Mutations in a minibinder against a Pediococcus ImmA/IrrE family metallo-endopeptidase

The target is an ImmA/IrrE family metallo-endopeptidase from Pediococcus, or possibly one domain of it. The binding site lies across several strands, their adjoining loops and part of a helix, and mixes hydrophobic side chains with polar and charged ones.

Target sequence: MDNLMTFLRDYAFSNQIGYQFDSIRKPDQAPKSDFSLRVVFMNNNWKNPNEIPFQFAHEISHILNGDSGSNNFCASSIYIKEEYAANKRATEILLEYCDLNNLAYFDSVKFMLAFGIPLKVGYVVDEVFKEHFGVQYSESYCEM

Starting binder sequence: SEEEIKKVASKISPDSENLFDLMIELFGLLLKKTGAPKSPKPNDDKEPYDKASEIFAKILKEMQ

Predicted complex (target, then binder):
């Protein structure tokens, strides 16, 4: 059993978010969410399966953040802010999983490799690590 | 309704232009039919939601 996926499914439902995992989509078709139904549609055929948990957390975060879509007039600016916030919350959700399961990571890069997080998201992950651990980023995490 | 469900389902295929929009519409109709809870909670009975999900998966599987 994948404890992480179980955690994420429970996290979604505790926040009134439904989910569907389907196999009809092609390997290059990304997951999507629908704010009105509060549902996430994940692609079981996704080309990089180790990315699926972060994708799930990311889509859950869009719904939690109230990202109902954008109009054409502000699409690029709103999209950038929504994606940053979704990546930030998704990282926070995964850190909560780590805390509950006593998983310690010494730096954000090892965390990202462990959870299939794209390197382009690294700036966001670093910011979340600062906020989660603060300036008192303790030596105890390094010794676990 | 069942007629709406069948109509939307008949449009779904891997090559559909609006596959995601059709999936949203179909799942919404199935949730309504089974009476799935508006605000699911960790200890709620998920049976209506699980029934909708099962029917949804069956419909998609038959399209393959």
């Amino acid at each position: 059993m994948d404890n992480l996926m179980t955690f994420l499914r429970d996290y979604a439902f505790s926040n009134q978010i439904g989910y569907q995992f389907d196999s009809i989509r092609k390997p290059d078709q990304a997951p999507k969410s629908d704010f009105s139904l509060r549902v996430v549609f994940m692609n079981n055929n996704w080309k990089n399966p180790n990315e699926i948990p972060f994708q799930f957390a990311h889509e859950i975060s869009h719904i939690l953040n109230g990202d109902s879509g954008s109009n054409n007039f502000c699409a690029s600016s709103i999209y950038i802010k929504e994606e940053y916030a979704a990546n930030k919350r998704a990282t926070e959700i995964l850190l909560e999983y780590c805390d509950l399961n006593n998983l310690a990571y010494f730096d954000s890069v090892k965390f990202m490799l462990a959870f299939g997080i794209p390197l382009k998201v690294g700036y966001v992950v670093d910011e979340v690590f600062k906020e989660h651990f603060g300036v008192q980023y303790s030596e105890s995490y390094c010794e676990m | 309704s069942e007629e709406e469900i069948k109509k939307v389902a008949s449009k779904i295929s891997p090559d559909s232009e609006n596959l995601f929009d059709l999936m949203i519409e179909l799942f919404g109709l199935l949730l309504k039919k089974t009476g799935a809870p508006k605000s699911p909670k960790p200890n709620d009975d998920k049976e209506p939601y699980d029934k909708a999900s099962e029917i949804f998966a069956k419909i998609l599987k038959e399209m393959q």

The 64-residue binder meets this site mainly through its second and third helices. Each design is made from the current lead, initially the starting binder, and is compared with it. All structures and effects on binding described here are computed, and none is measured.

1. Gln64→Ser shortens the binder's last residue, which hydrogen-bonds to the backbone of target Ser23. Predicted affinity is essentially unchanged, and the starting binder remains the lead. Ser64 gives up the hydrogen bond and rests against target Ile24, suggesting that the bond is worth little or is easily compensated.

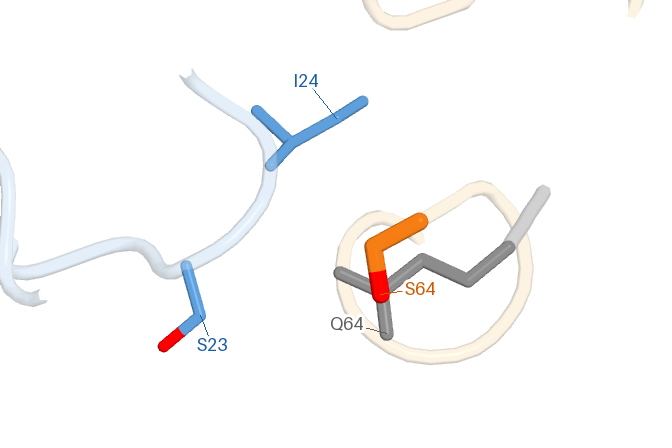
Gln64→Ser beside target Ser23 and Ile24, with the old side chain in gray, the new one in orange and target residues in blue. Throughout, dashed lines are the polar contacts of just the one model drawn; the text counts only contacts that most of the models share.

2. Phe27→Asp/Lys46→Arg alters both contacting helices: Phe27 lies against target Gln20, Val39 and Phe41, and Lys46 against target Phe13. The design ranks worse and is set aside. It cannot be placed reliably on the target. Putting a carboxylate on a largely hydrophobic patch is a plausible cost, but the effects of the two mutations cannot be separated.

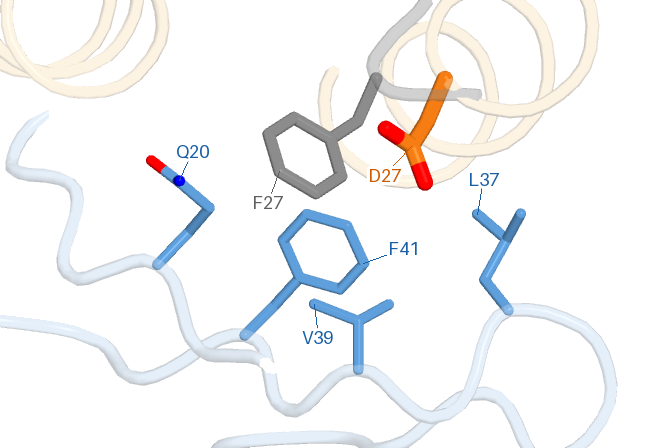
Phe27→Asp, with the variant laid onto the earlier design's pose, near target Gln20, Leu37, Val39 and Phe41.

3. Pro40→Leu replaces a loop proline that touches target Gln16. The design ranks about level with the current lead and is not kept. Leu40 contacts target Phe13 instead, apparently trading one contact for another of similar value.

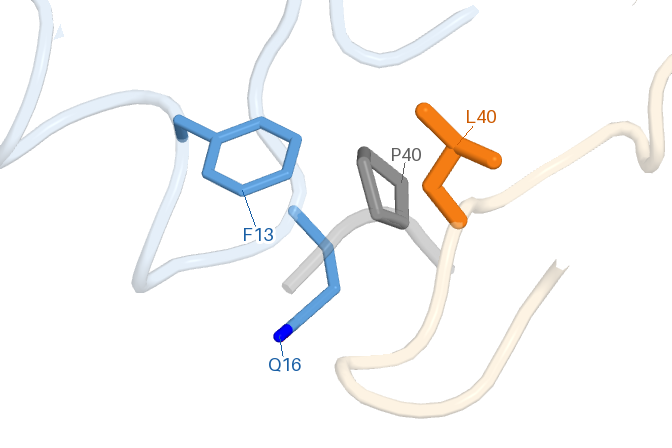
Pro40→Leu with target Phe13 and Gln16.

4. Phe20→Leu/Asp44→Tyr changes a second-helix residue that contacts target Lys32, Ser33 and Phe41, and a loop residue with no stable target contact. Predicted affinity increases greatly, and this design becomes the current lead. Leu20 retains the contacts with Lys32 and Phe41, Tyr44 reaches target Phe13, and binder Met23 shifts from target Phe41 to target Asp22 and Ile24. The new aromatic contact and an easier fit of the smaller leucine may both contribute, although neither mutation is tested alone.

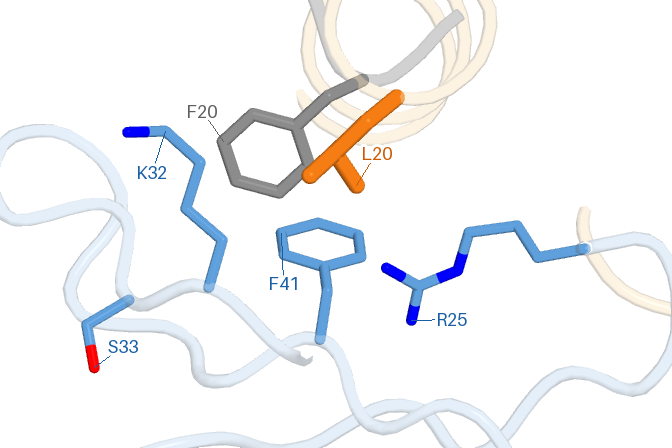
Phe20→Leu among target Arg25, Lys32, Ser33 and Phe41.

5. Leu60→Trp enlarges a third-helix residue that sits against target Ile24. The design is predicted to bind far more weakly, so Leu60 stays. No dependable model of the complex emerges; the indole may be too bulky for the space where this helix meets the target loop.

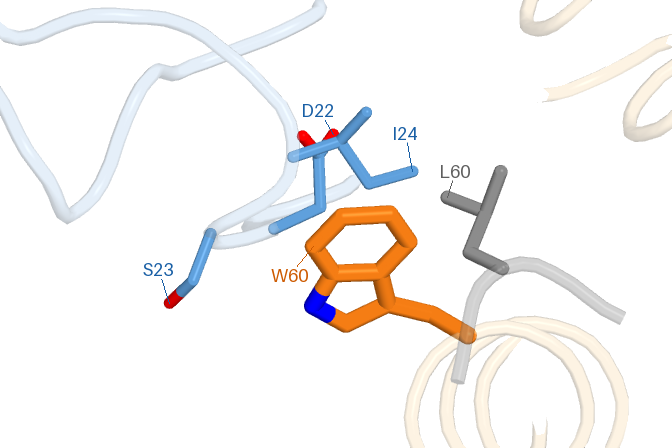
Leu60→Trp next to target Asp22, Ser23 and Ile24.

6. Met63→Lys places a charge near the end of the third helix, where methionine makes no lasting target contact in the current lead. This design ranks better and takes over as lead. Lys63 only grazes target Ile24, so direct contacts do not explain the gain. A charged side chain may simply suit this peripheral position better than a hydrophobic one.

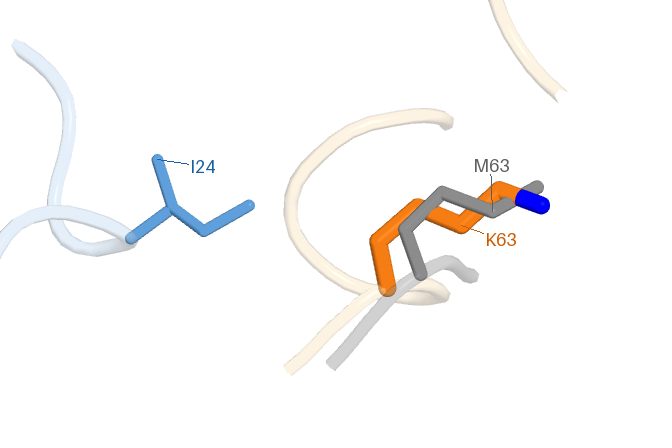
Met63→Lys near target Ile24.

7. Ile24→Phe/Glu54→Lys enlarges the binder's own Ile24, which contacts target Asp34 and Phe41, and reverses the charge of a third-helix residue with no regular partner on the target. Predicted affinity decreases sharply, and both mutations are dropped. The bound arrangement is uncertain. Crowding by the phenyl ring is a reasonable explanation, though the charge reversal could also matter.

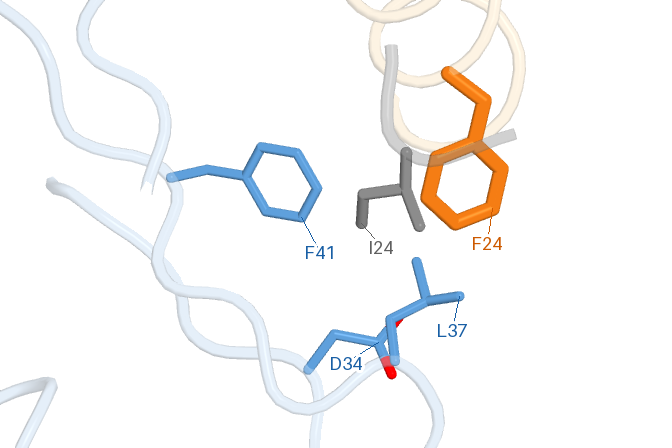
Binder Ile24→Phe with target Asp34, Leu37 and Phe41.

8. Asp15→Glu lengthens an acidic loop residue that only brushes target Lys26. The ranking hardly moves, and the lead keeps Asp15. Glu15 forms a salt bridge with Lys26, and binder Gln64 gains packing against target Ser23. The salt bridge probably adds little because water competes for charged groups at the edge of an interface.

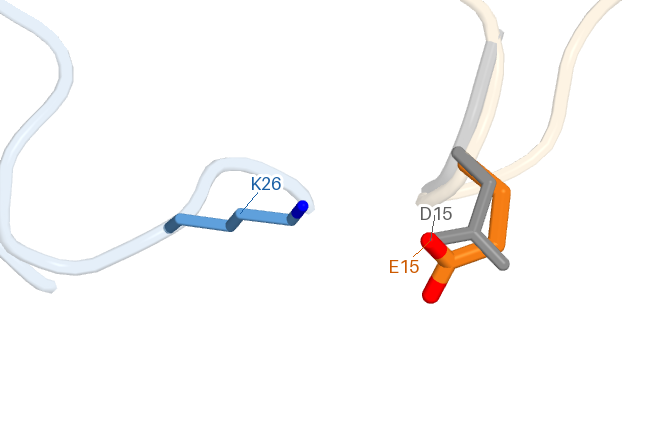
Asp15→Glu beside target Lys26.

9. Phe27→Leu removes the aromatic ring that lies against target Gln20, Val39 and Phe41. The design is predicted to bind about as tightly as the current lead, which stays in place. Leu27 holds all of those contacts and adds target Leu37, while binder Gln64 again leans on target Ser23. This patch appears to need hydrophobic bulk, which need not be aromatic.

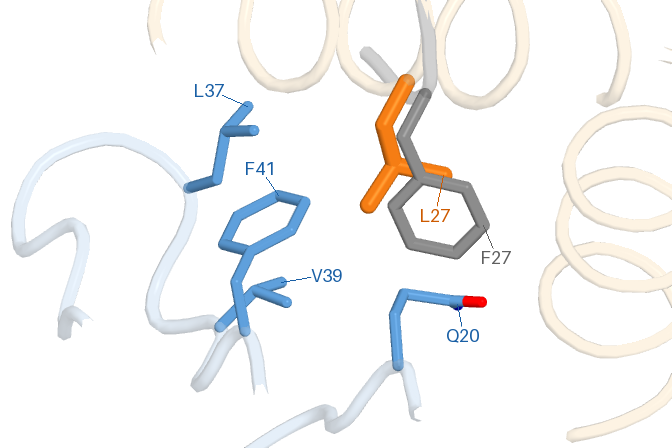
Phe27→Leu among target Gln20, Leu37, Val39 and Phe41.

10. Ser53→Met replaces a small third-helix residue that hydrogen-bonds to target Gln20. The design ranks far worse and is discarded. Met53 lies against target Asp22 and Ile24 instead. Binder Met23 loses target Asp22, and binder Tyr49 loses both its contact with target Phe13 and its hydrogen bond to the backbone of target Tyr19. The longer side chain seems to displace the binder as well as removing a polar contact.

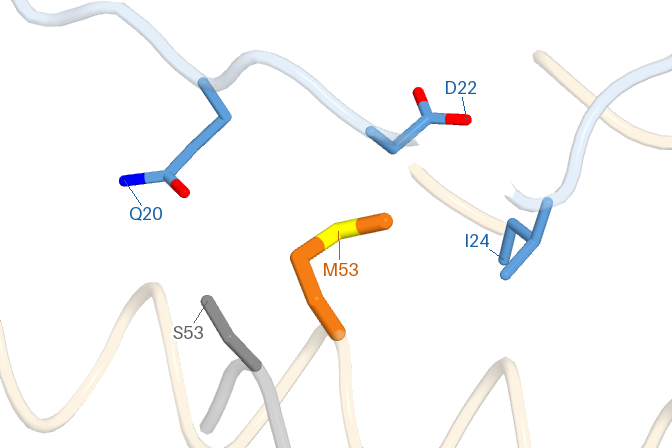
Ser53→Met, with the old binder laid onto the new pose, near target Gln20, Asp22 and Ile24.

11. Leu20→Tyr puts an aromatic ring where leucine contacts target Lys32 and Phe41. Predicted affinity decreases, and Leu20 is retained. Tyr20 has the same partners, but binder Met23 moves from target Asp22 and Ile24 back to Phe41, where it sits when the binder carries Phe20. New contacts from binder Ser39 to target Arg38 and from binder Pro40 to target Ile17 do not compensate. A ring at position 20 may impose less favorable packing on its neighbor.

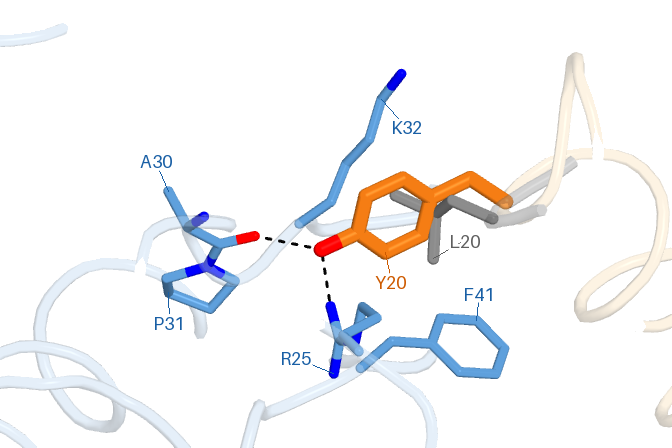
Leu20→Tyr with target Arg25, Ala30, Pro31, Lys32 and Phe41.

12. Ile24→Tyr exchanges the branched binder side chain that meets target Asp34 and Phe41 for a phenol. Much weaker binding is predicted, and the mutation is not carried forward. The binder has no well-defined placement. Together with design 7, this suggests that the position lacks room for an aromatic ring.

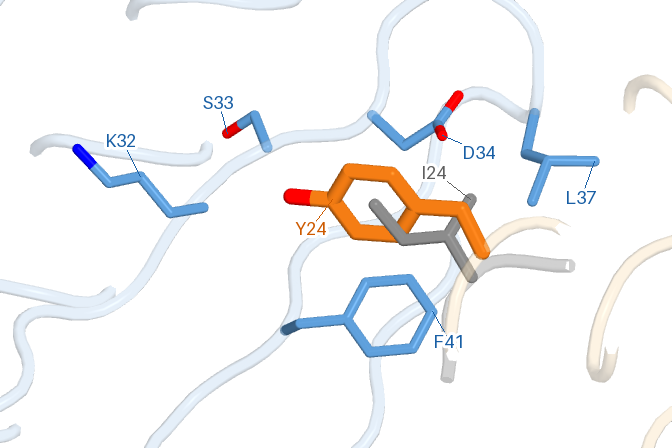
Binder Ile24→Tyr among target Lys32, Ser33, Asp34, Leu37 and Phe41.

13. Lys46→Val shortens the third-helix residue that rests on target Phe13. The design ranks far below the current lead, so Lys46 stays. The model is too uncertain to assign new contacts. Lysine's long aliphatic stem can lie along an aromatic ring, whereas valine may fall short of it and is also less suited to a helix; the lost charge could play a part too.

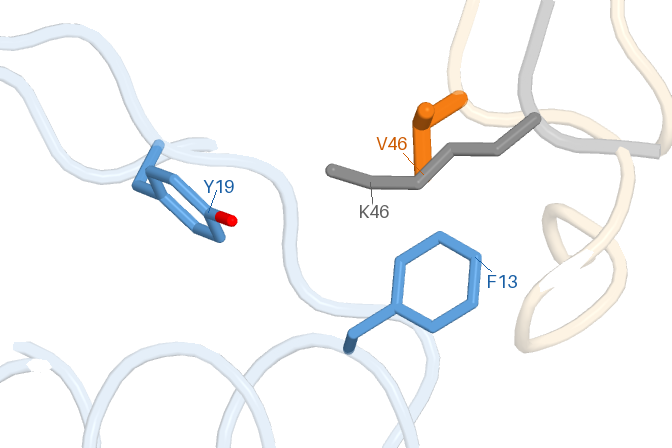
Lys46→Val near target Phe13 and Tyr19.

14. Leu20→Met substitutes a flexible, unbranched chain for the leucine that touches target Lys32 and Phe41. There is no appreciable change in predicted affinity, and the lead stands. Met20 keeps both contacts and extends to target Arg25, consistent with a position that accepts nonaromatic hydrophobic residues of about this size.

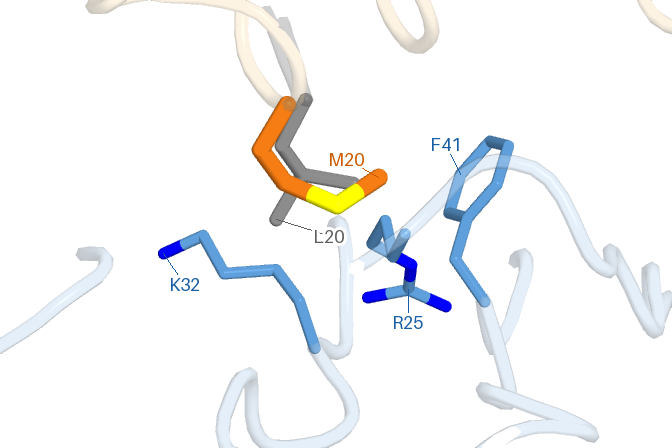
Leu20→Met with target Arg25, Lys32 and Phe41.

15. Pro37→Ile changes a binder loop residue that has no persistent contact with the target. The design is predicted to bind more tightly and becomes the current lead. Ile37 itself makes only glancing contact with target Leu37, but the loop's other contacts change. Binder Pro42 now meets target Leu37, Tyr44 hydrogen-bonds to that residue's backbone, and the Tyr44 backbone bonds to target Gln16, which binder Pro40 no longer touches. Removing proline's backbone constraint probably lets the loop settle more closely onto the target.

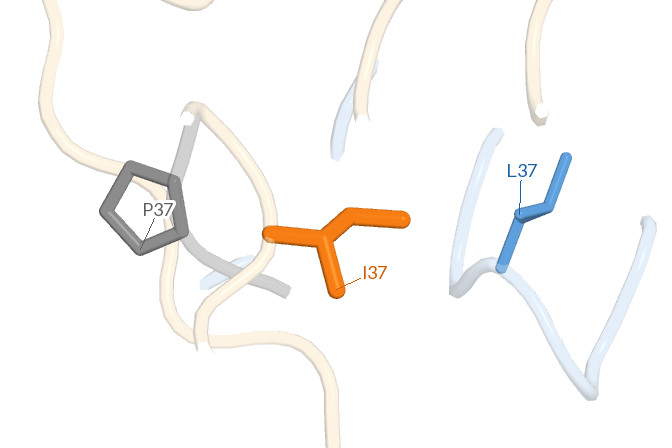
Binder Pro37→Ile beside target Leu37.

16. Leu20→Asp introduces a negative charge where leucine lies against target Lys32 and Phe41. The design ranks worse and is not adopted. Asp20 forms a salt bridge with target Arg25 and still touches Lys32 but no longer Phe41, while binder Leu60 gains a contact with target Asp22. The ion pair apparently does not repay the lost hydrophobic packing.

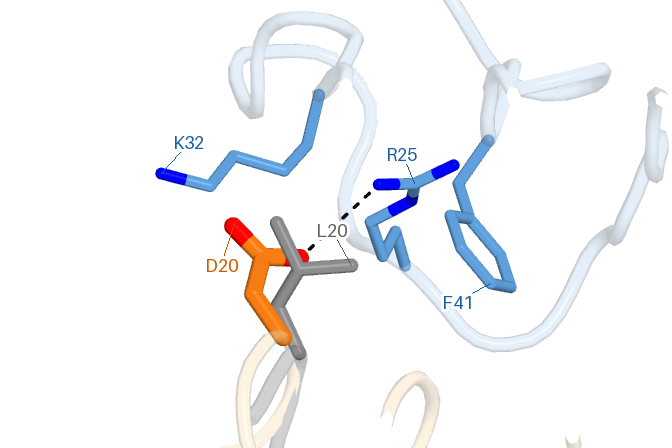
Leu20→Asp among target Arg25, Lys32 and Phe41.

17. Ile37→Met/Pro42→Gly alters the binder loop in which Ile37 skims target Leu37 and Pro42 contacts target Leu37 and Arg38. Predicted affinity stays about the same, and neither mutation is kept. Met37 remains marginal, Gly42 only lightly touches target Gln16, Leu37 and Arg38, and the backbone of binder Tyr44 loses its bond to Gln16. These contacts may be dispensable, or one mutation may offset the other.

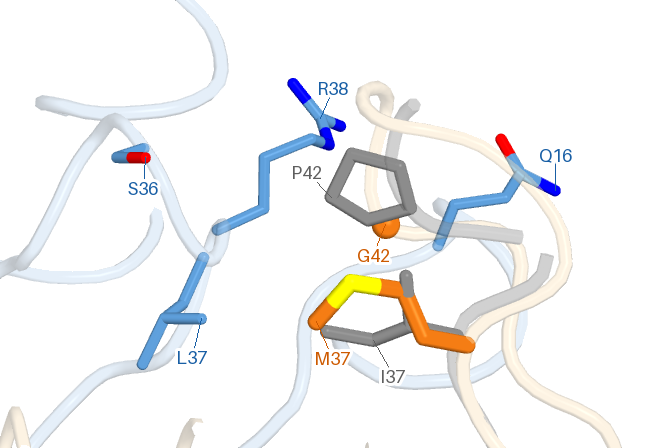
Ile37→Met/Pro42→Gly with target Gln16, Ser36, Leu37 and Arg38.

18. Pro14→Leu/Ile37→Val replaces a loop proline that rests on target Ile24 and trims the isoleucine at the fringe of target Leu37. The design is predicted to bind more weakly, leaving the lead unchanged. Leu14 keeps the proline's contact, Val37 has no stable contact, binder Gln64 loses target Ile24, and binder Leu20 gains target Arg25. Either loop could be responsible, and these small shifts do not clearly explain the decrease.

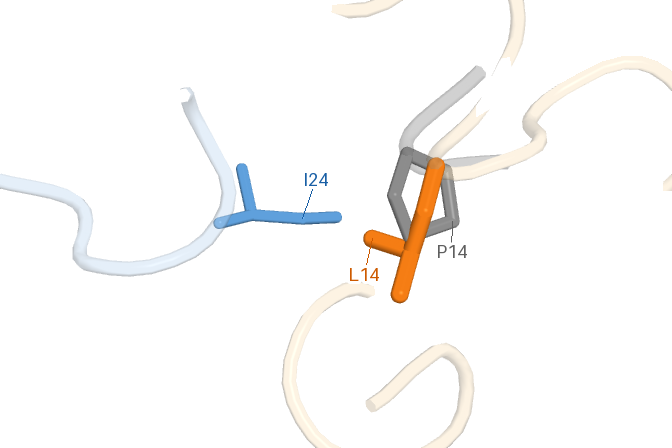
Pro14→Leu next to target Ile24.

19. Ile24→Thr/Phe56→Trp changes two binder residues that share target Phe41, with Ile24 also touching target Asp34 and Phe56 touching target Gln20. Predicted affinity decreases greatly, and the design is rejected. Both new residues keep those partners, and Trp56 adds target Asp22. Binder Leu20 reaches target Arg25 and binder Asp21 forms a salt bridge with target Lys32, but binder Leu60 loses target Ile24. A polar threonine may cover Phe41 poorly, or the indole may lift the third helix; the design does not distinguish these possibilities.

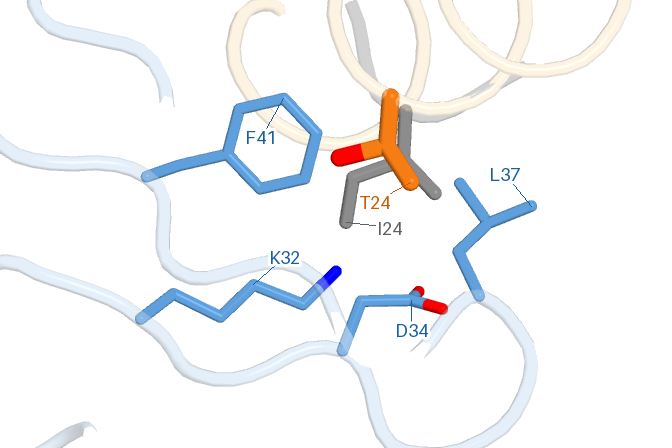
Binder Ile24→Thr with target Lys32, Asp34, Leu37 and Phe41.

The best design overall is design 15, which carries Phe20→Leu/Pro37→Ile/Asp44→Tyr/Met63→Lys. It ranks far better than the starting binder, and its interface is predicted with confidence.

Final binder sequence: SEEEIKKVASKISPDSENLLDLMIELFGLLLKKTGAIKSPKPNYDKEPYDKASEIFAKILKEKQ

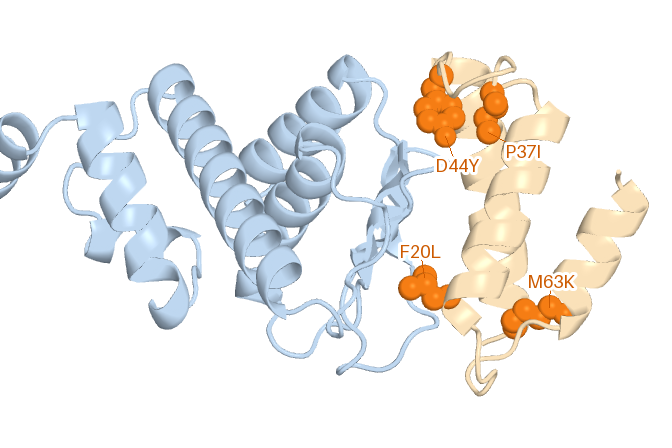
The whole final complex, with the target in pale blue, the binder in pale orange and the side chains that differ from the start as orange spheres.

The predictions favor a binder that covers target Phe41 and its neighbors with closely fitting hydrophobic side chains at positions 20, 24, 27 and 56. Position 20 does best with leucine or methionine, and position 27 accepts phenylalanine or leucine. Isoleucine is preferred at 24 and phenylalanine is retained at 56, although the latter is varied only in a pair. Along the third helix, the favored arrangement has a small hydrogen-bonding Ser53 facing target Gln20, a long Lys46 on target Phe13, and Leu60 against target Ile24. Binder Met23 and Tyr49 also carry modelled contacts but are not varied.

In the loop between the contacting helices, the predictions favor isoleucine over proline at binder position 37, with Tyr44 reaching target Phe13 and Val39 and hydrogen-bonding to Gln16 and Leu37. At the peripheral position 63, lysine ranks above methionine. The changes to avoid are aromatic rings at 20 and 24, added bulk at 53 and 60, a short branched residue at 46, and acidic residues facing target Phe41. None of the designs that add a salt bridge increases predicted affinity, which suggests that hydrophobic fit and loop geometry matter more at this site than extra charge pairing.